Target, a KANL3/Tex30 alpha/beta hydrolase-like domain-containing protein: MRGQIILSHGADTGPDATKVSLLAEHAETLGWRAIRPDYRREDALGLAAAVPGRLEKLCATIDACAEPPVLAGSSLGAFVSALASCRRKVAGLFLLATPTAIPGYAQPLDLATDVPSLFIHGWRDAICPLEALLGFAGNRRLPLLILDDDHRLGASLPTLAAQLQLFLDTRA

Starting design, a 72-residue minibinder: MIFDDDNFRAIVRDISDDSRKVPILLFFEGDKLFISIVNKGKLRILEFDEKDNWEKYLKEIKKIIKELMEES

In silico complex, binder last:
Amino acid sequence: MRGQIILSHGADTGPDATKVSLLAEHAETLGWRAIRPDYRREDALGLAAAVPGRLEKLCATIDACAEPPVLAGSSLGAFVSALASCRRKVAGLFLLATPTAIPGYAQPLDLATDVPSLFIHGWRDAICPLEALLGFAGNRRLPLLILDDDHRLGASLPTLAAQLQLFLDTRA
Amino acid sequence: MIFDDDNFRAIVRDISDDSRKVPILLFFEGDKLFISIVNKGKLRILEFDEKDNWEKYLKEIKKIIKELMEES
Repeated sequence: MRGQIILSHGADTGPDATKVSLLAEHAETLGWRAIRPDYRREDALGLAAAVPGRLEKLCATIDACAEPPVLAGSSLGAFVSALASCRRKVAGLFLLATPTAIPGYAQPLDLATDVPSLFIHGWRDAICPLEALLGFAGNRRLPLLILDDDHRLGASLPTLAAQLQLFLDTRA
Repeated sequence: MIFDDDNFRAIVRDISDDSRKVPILLFFEGDKLFISIVNKGKLRILEFDEKDNWEKYLKEIKKIIKELMEES
């Protein structure tokens, strides 16, 4: 009734990872249908090599939705979600710990114009340094929430849930 | 897109319950960049004219973030 959200997990984990499973359960309590594609087979090929298969699977998942879904993602999942918005109509982008490039993959971070988007990032993120995302978000005029956390955002889970609720309430 | 000041304050208030956390929100409206900072329950809003070259201000924004990370 309210809509569908697709939550894409990060590298070296799965659809039951803490962030995506917590956010999926939270979205369901809010009346959204949550979908968590399993990218572990694609990830087994390696970080850069996973991107084409992840993108294909995500786009197929979007195509199965009756209306454009909201895309949420963490790390590699956020990167692929942003790229998917360039290929399919989506209702929003809720992107966690987002890399601006994937080593070995030629396409840098990109996303559709005029799609409501929010980046959330930890300032202690040693895997995806904040500086690169600051530049991207500034150049694209996109909102960025910076938290006192690392790449996993593990100390911020209640915050992520609250921010997702506010984000979804403006998408319906 | 017009930023809803009440919605923004609710977001920042919700995440600033822990005194060790200083959430920082960067958002854009018109020709300006706004940086919202909640520190010890007080909201500060800094305003920059983005028409003046975003890269020019990047060092200052990083410095502000670093200083806030070091406050106890």

The site centred on a target strand, L144 to L147, which paired with strand 1 of the binder through backbone hydrogen bonds from binder I24 and L26. On one side, binder helix 1 lay against target L145, T159, Q163 and L166. On the other, binder helix 2 covered target W123, E131, L134 and G138, with target R141 in an adjoining loop. All structures and effects on binding were computed, and none was measured.

## Round 1: K51P and K62M

Modelling of K51P with K62M placed the variant above the starting design in predicted affinity. In helix 2, K62 had formed a salt bridge with target E131. Methionine gave up the charge but stayed against E131 and also reached target L130 and L134, a plausible fit for a flexible, nonpolar side chain. Loop position 51 made no lasting contact as either residue, although proline may have stiffened the loop. Neither mutation was tested alone, and the pair became the working design.

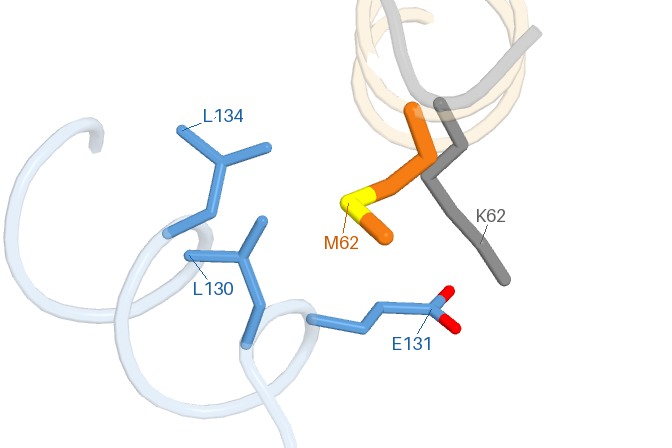
K62M beside target L130, E131 and L134, with the old side chain in gray, the new one in orange and target residues in blue. Dashes in these pictures mark polar contacts in a single prediction; some don't hold up in repeat predictions, and the text doesn't count them.

## Round 2: A10S, F28M and G30T

Introduced into the working design, A10S, F28M and G30T impaired predicted binding. S10 in helix 1 picked up target L166, but M28 in strand 1 kept only target R141, whereas phenylalanine had also covered G138. Loop position 30 lost its backbone hydrogen bond to R141, the binder shifted, and the salt bridge from binder E50 to R141 disappeared. Disruption around this arginine may have contributed, but no single mutation could be blamed. All three were dropped.

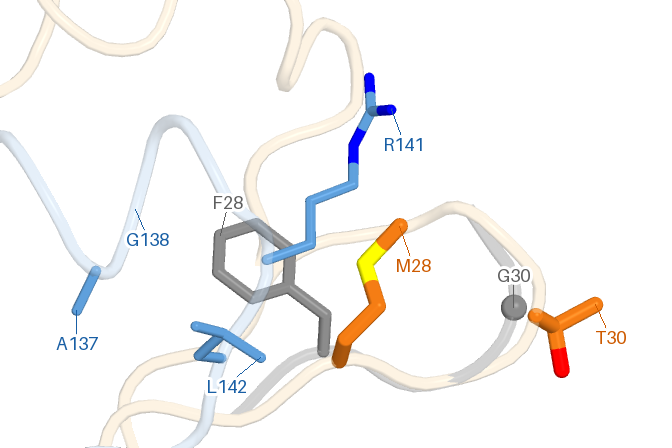
F28M and G30T with target A137, G138, R141 and L142.

## Round 3: D18M

Compared with the working design, the binder carrying D18M showed a large loss of predicted affinity and was set aside. Neither residue at this loop position engaged the target consistently. In neighbouring helix 1, however, I11 lost target Q163 and I15 lost target T159. The effect was therefore probably indirect, perhaps because aspartate supported a loop shape that positioned the helix.

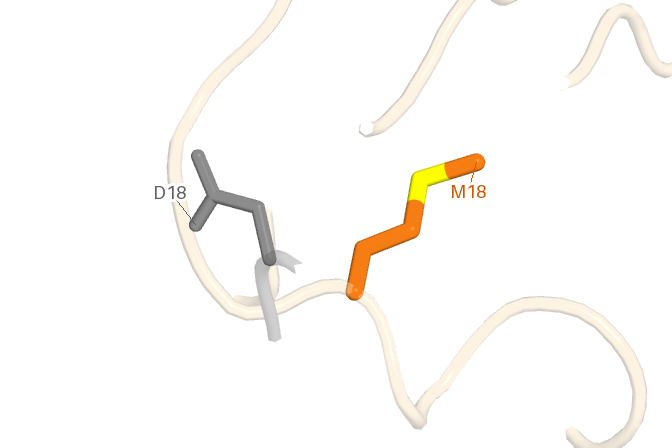
D18M, with the old binder overlaid on the new pose and no target residue near enough to draw.

## Round 4: F27V and W54L

With F27V and W54L, affinity was predicted to fall sharply, and neither was kept. W54 in helix 2 had spanned target L134, G138 and N139, while the smaller leucine reached only N139. In strand 1, valine lost the glancing contact of F27 with target P143. Binder I65 and M69 also came away from target I146. Two aromatic rings had been removed at once, so their contributions could not be separated.

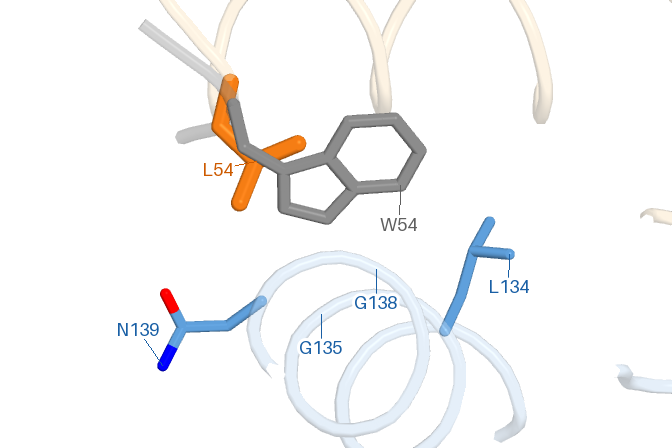
W54L with target L134, G135, G138 and N139.

## Round 5: P23A and W54F

Evaluation of P23A with W54F put predicted binding above that of the working design. F54 lay across target L134, G135 and G138, giving up N139. Glycines leave a helix backbone exposed to a flat ring, which may explain why both aromatic residues covered this patch and leucine did not. A23 in strand 1 only grazed the target strand, as proline had, but binder D14 and K21 gained hydrogen bonds to target Q163 and T159, respectively. Either mutation could have helped, and both were carried forward.

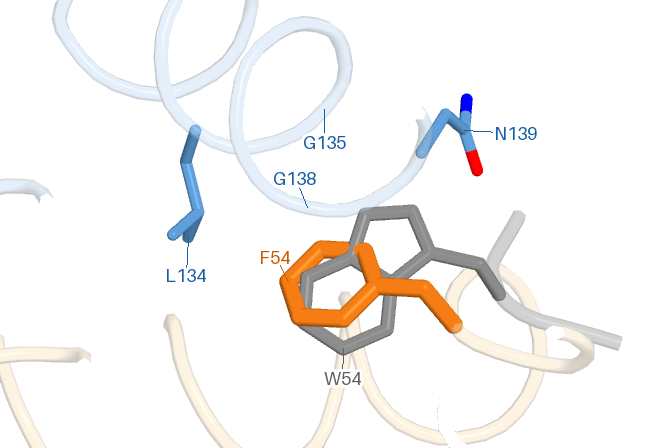
W54F with target L134, G135, G138 and N139.

## Round 6: D31W and L58W

Placed in the working design, D31W and L58W weakened modelled binding and were discarded. W58 in helix 2 met the same target residues as leucine, E131 and L134, so its bulk brought no new partner. Loop residue W31 lost the marginal contact of aspartate with target R141. Elsewhere, binder F3 left target L118 and P143, and the hydrogen bond from binder D14 to Q163 broke, suggesting that one or both tryptophans disturbed the fit.

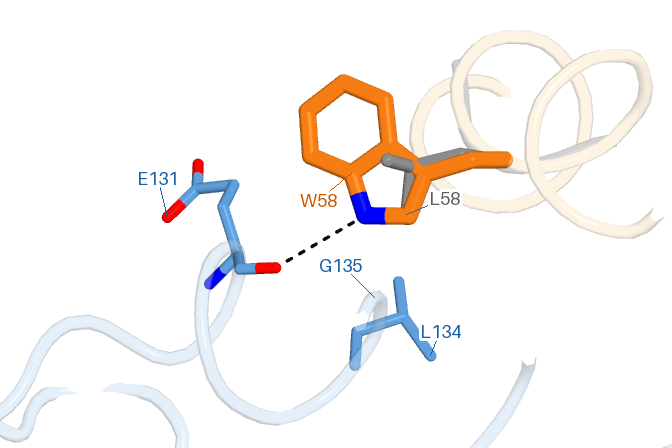
L58W with target E131, L134 and G135.

## Round 7: M69F

Relative to the working design, the binder with M69F gained predicted affinity. Near the end of helix 2, methionine had rested on target W123 and I146. Phenylalanine kept both and extended to L147 and D148, while binder L26 regained contact with I146. A broad, rigid ring probably filled the space between the tryptophan and the target strand more fully. The gain belonged to this mutation alone, and it was retained.

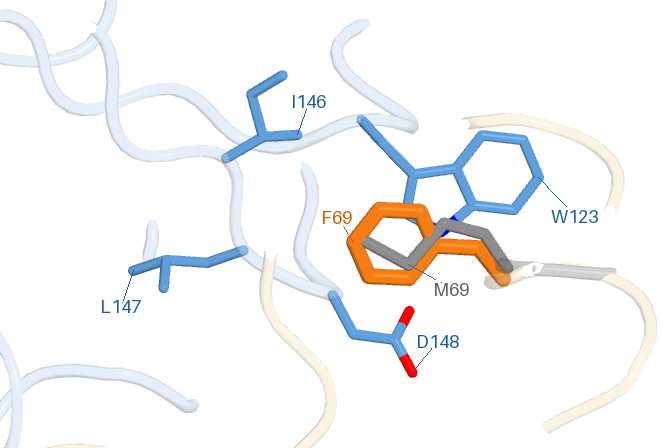
M69F with target W123, I146, L147 and D148.

## Round 8: D31G

After D31G, affinity was expected to stay about the same. Neither residue at this loop position held a stable contact. The backbone hydrogen bond to target R141 passed from binder G30 to P51, possibly an even exchange. The working design kept D31.

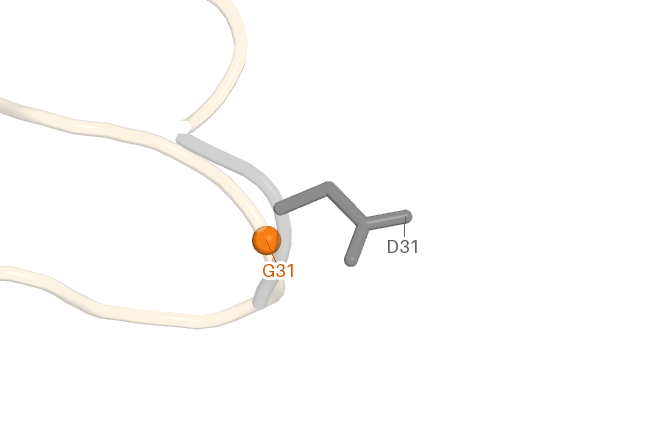
D31G, with no target residue close enough to be shown.

## Round 9: E55S and M62S

Modelling of E55S with M62S left predicted binding about level with the working design. Both shortened helix 2 side chains. S55 lost the hydrogen bond to target N139, and S62 only brushed L134, where methionine had covered target L130, E131 and L134. These losses did not explain the unchanged outcome, and they cautioned against crediting methionine alone for round 1. The pair was not adopted.

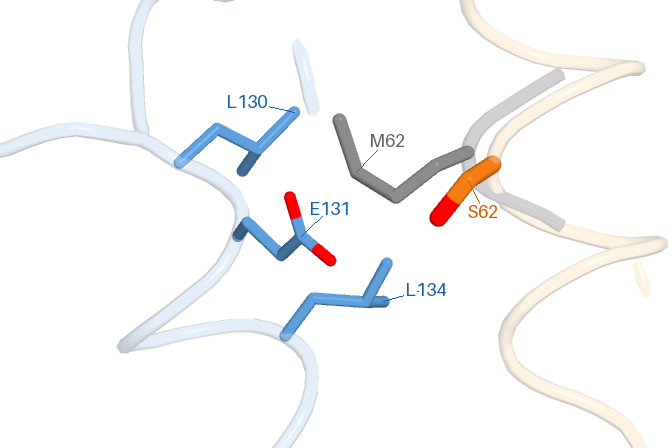
M62S with target L130, E131 and L134.

## Round 10: N7E

Swapped into the working design, N7E did not appreciably alter predicted binding. In helix 1, glutamate kept the contact of asparagine with target T170 and added a hydrogen bond to it, along with a salt bridge to target R171. Polar pairs at the rim of an interface compete with water, which may be why these brought no net benefit. N7 stayed.

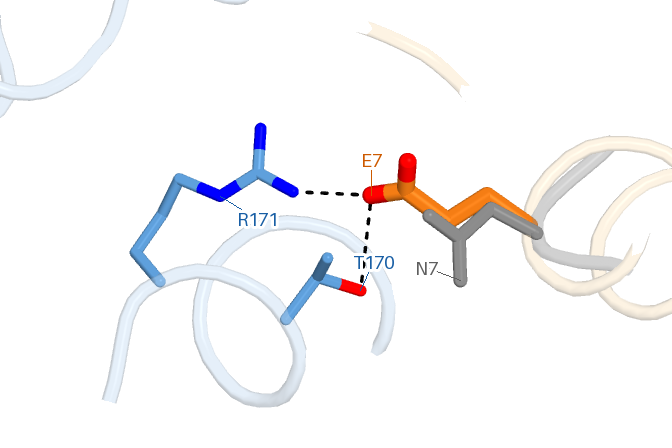
N7E with target T170 and R171.

## Round 11: F27Y, F28P and E70L

In comparison with the working design, the binder carrying F27Y, F28P and E70L showed higher computed affinity. In strand 1, Y27 settled against target P143, which phenylalanine had only skimmed. P28 kept target R141 and L142 and exchanged G138 for P143, while binder L26 gained target A137 and L144. Proline may have fixed the end of the strand in a shape matching the target loop. In helix 2, L70 met target W123 as glutamate had, but offered the ring a nonpolar partner. All three entered the working design, their separate effects unresolved.

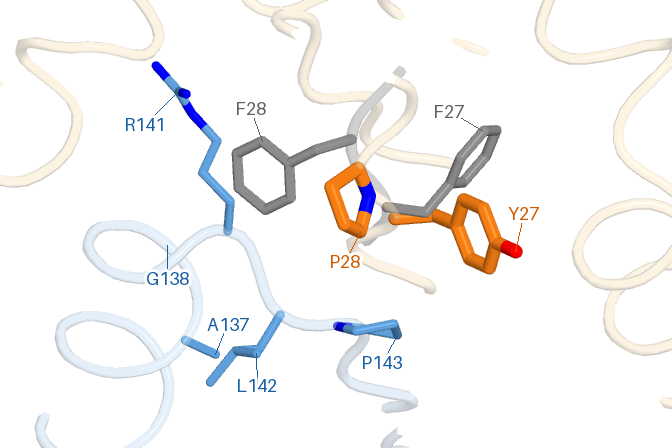
F28P and F27Y with target A137, G138, R141, L142 and P143.

## Round 12: I11M and D18M

With I11M and D18M, affinity was predicted to decrease. In helix 1, I11 had lightly touched target Q163 and L166, whereas methionine lay against target L118. M18 now reached target T159, but binder K21 lost its hydrogen bond to that residue. The new packing apparently did not offset the cost of replacing D18, and the pair was rejected.

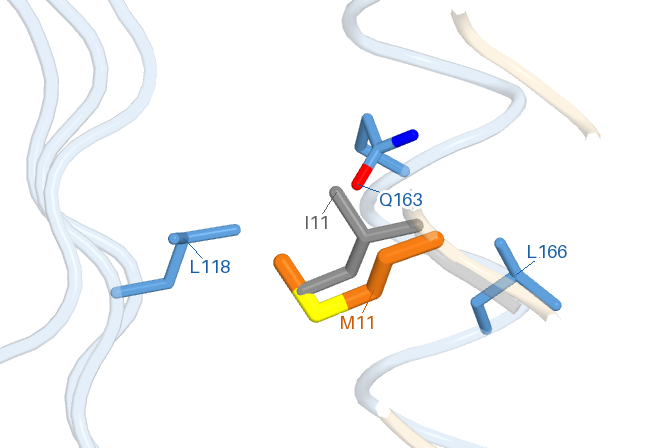
I11M with target L118, Q163 and L166.

## Round 13: I15T

Assessment of I15T placed it below the working design in predicted affinity. Isoleucine in helix 1 had rested on target L145, while the smaller, polar threonine made only faint contact with target T159 and A162. Contacts along the helix rearranged, with A10 leaving target L166 and D14 losing its hydrogen bond to Q163. I15 thus appeared to be a hydrophobic anchor, and it was kept.

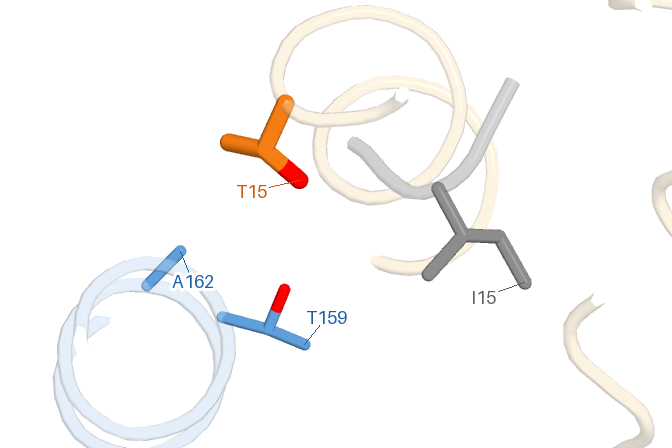
I15T with target T159 and A162, the old binder overlaid on the new pose.

## Round 14: D18M and S19M

Introduced together, D18M and S19M reduced predicted binding relative to the working design. Neither original loop residue had a persistent target contact, and the replacements found little: M18 grazed target T159 and M19 had no regular partner. Binder K21 again lost its hydrogen bond to T159, and binder D14 left target L166. Nonpolar side chains seemed poorly suited to a loop with little to bury them against. Neither was retained.

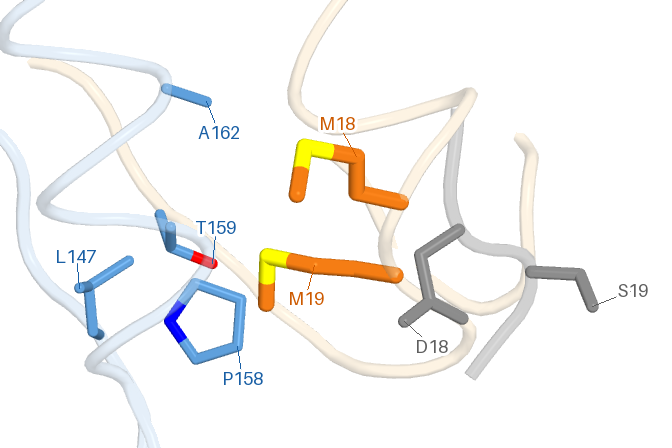
D18M and S19M with target L147, P158, T159 and A162.

## Round 15: D4S, I15T and D18M

Against the working design, the binder bearing D4S, I15T and D18M lost predicted affinity and was not pursued. Loop positions 4 and 18 had no sustained contact before or after, and T15 lost target L145. Binder I2 and F3 found new partners, but helix 1 gave up contacts with target T170, L166 and Q163. This resembled I15T alone and left the effect of D4S unknown.

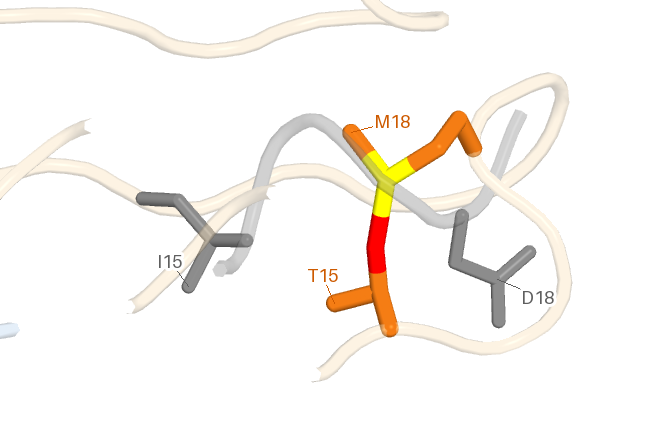
I15T and D18M, with the old binder superimposed on the new pose and no target residue within drawing range.

## Round 16: I15T and S19M

With I15T and S19M, affinity was expected to drop far below that of the working design. T15 again lost target L145, position 19 remained without a stable partner, and binder D14 came off target L166. Losing the anchor fitted the direction of the change, but the contacts did not account for its size. Both mutations were discarded.

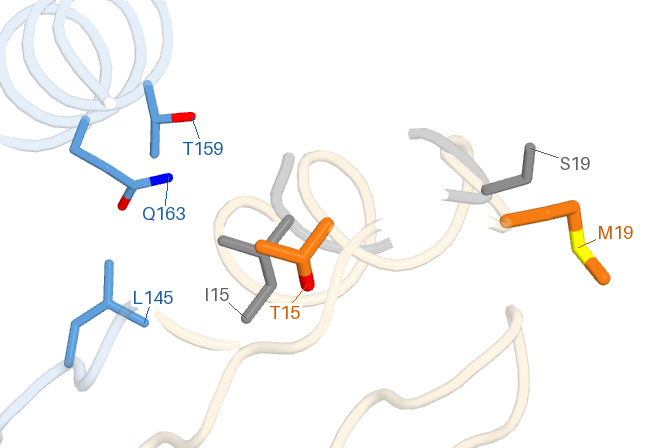
I15T and S19M with target L145, T159 and Q163.

## The final design and the target's preferences

The best design came from round 11 and was predicted to bind far better than the starting design, with a confidently modelled interface. It carried P23A, F27Y, F28P, K51P, W54F, K62M, M69F and E70L.

Final sequence: MIFDDDNFRAIVRDISDDSRKVAILLYPEGDKLFISIVNKGKLRILEFDEPDNFEKYLKEIMKIIKELFLES

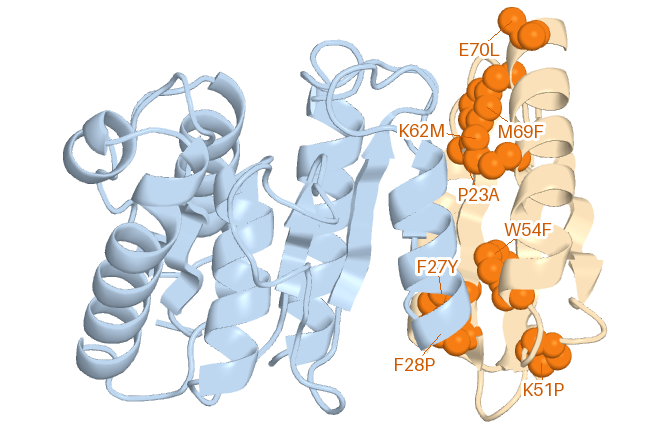
The whole final complex, with the target in pale blue, the binder in pale orange and side chains that differ from the start as orange spheres.

The predictions favored a binder that paired I24 and L26 with target I146 and L144 through the backbone and placed nonpolar side chains on both flanks. In helix 2, the clearest preference was for phenylalanine at 69, against target W123 and I146 to D148. Support for an aromatic ring at 54 over target L134 and G138, for Y27 and P28 at target P143, and for L70 at W123 came only from combined mutations. Leucine sufficed at 58, and methionine at 62 did not appear essential. On the opposite flank, the predictions favored hydrophobic I15 against target L145, aspartate at 18, and intact hydrogen bonds from binder D14 and K21 to target Q163 and T159.

An extra salt bridge from position 7 brought no predicted gain. The clearest changes to avoid were threonine at 15 and methionine at 18, each of which lowered predicted affinity alone and appeared only in combinations that did likewise. The predictions also disfavored F27V with W54L, tryptophans at 31 and 58 together, and A10S with F28M and G30T.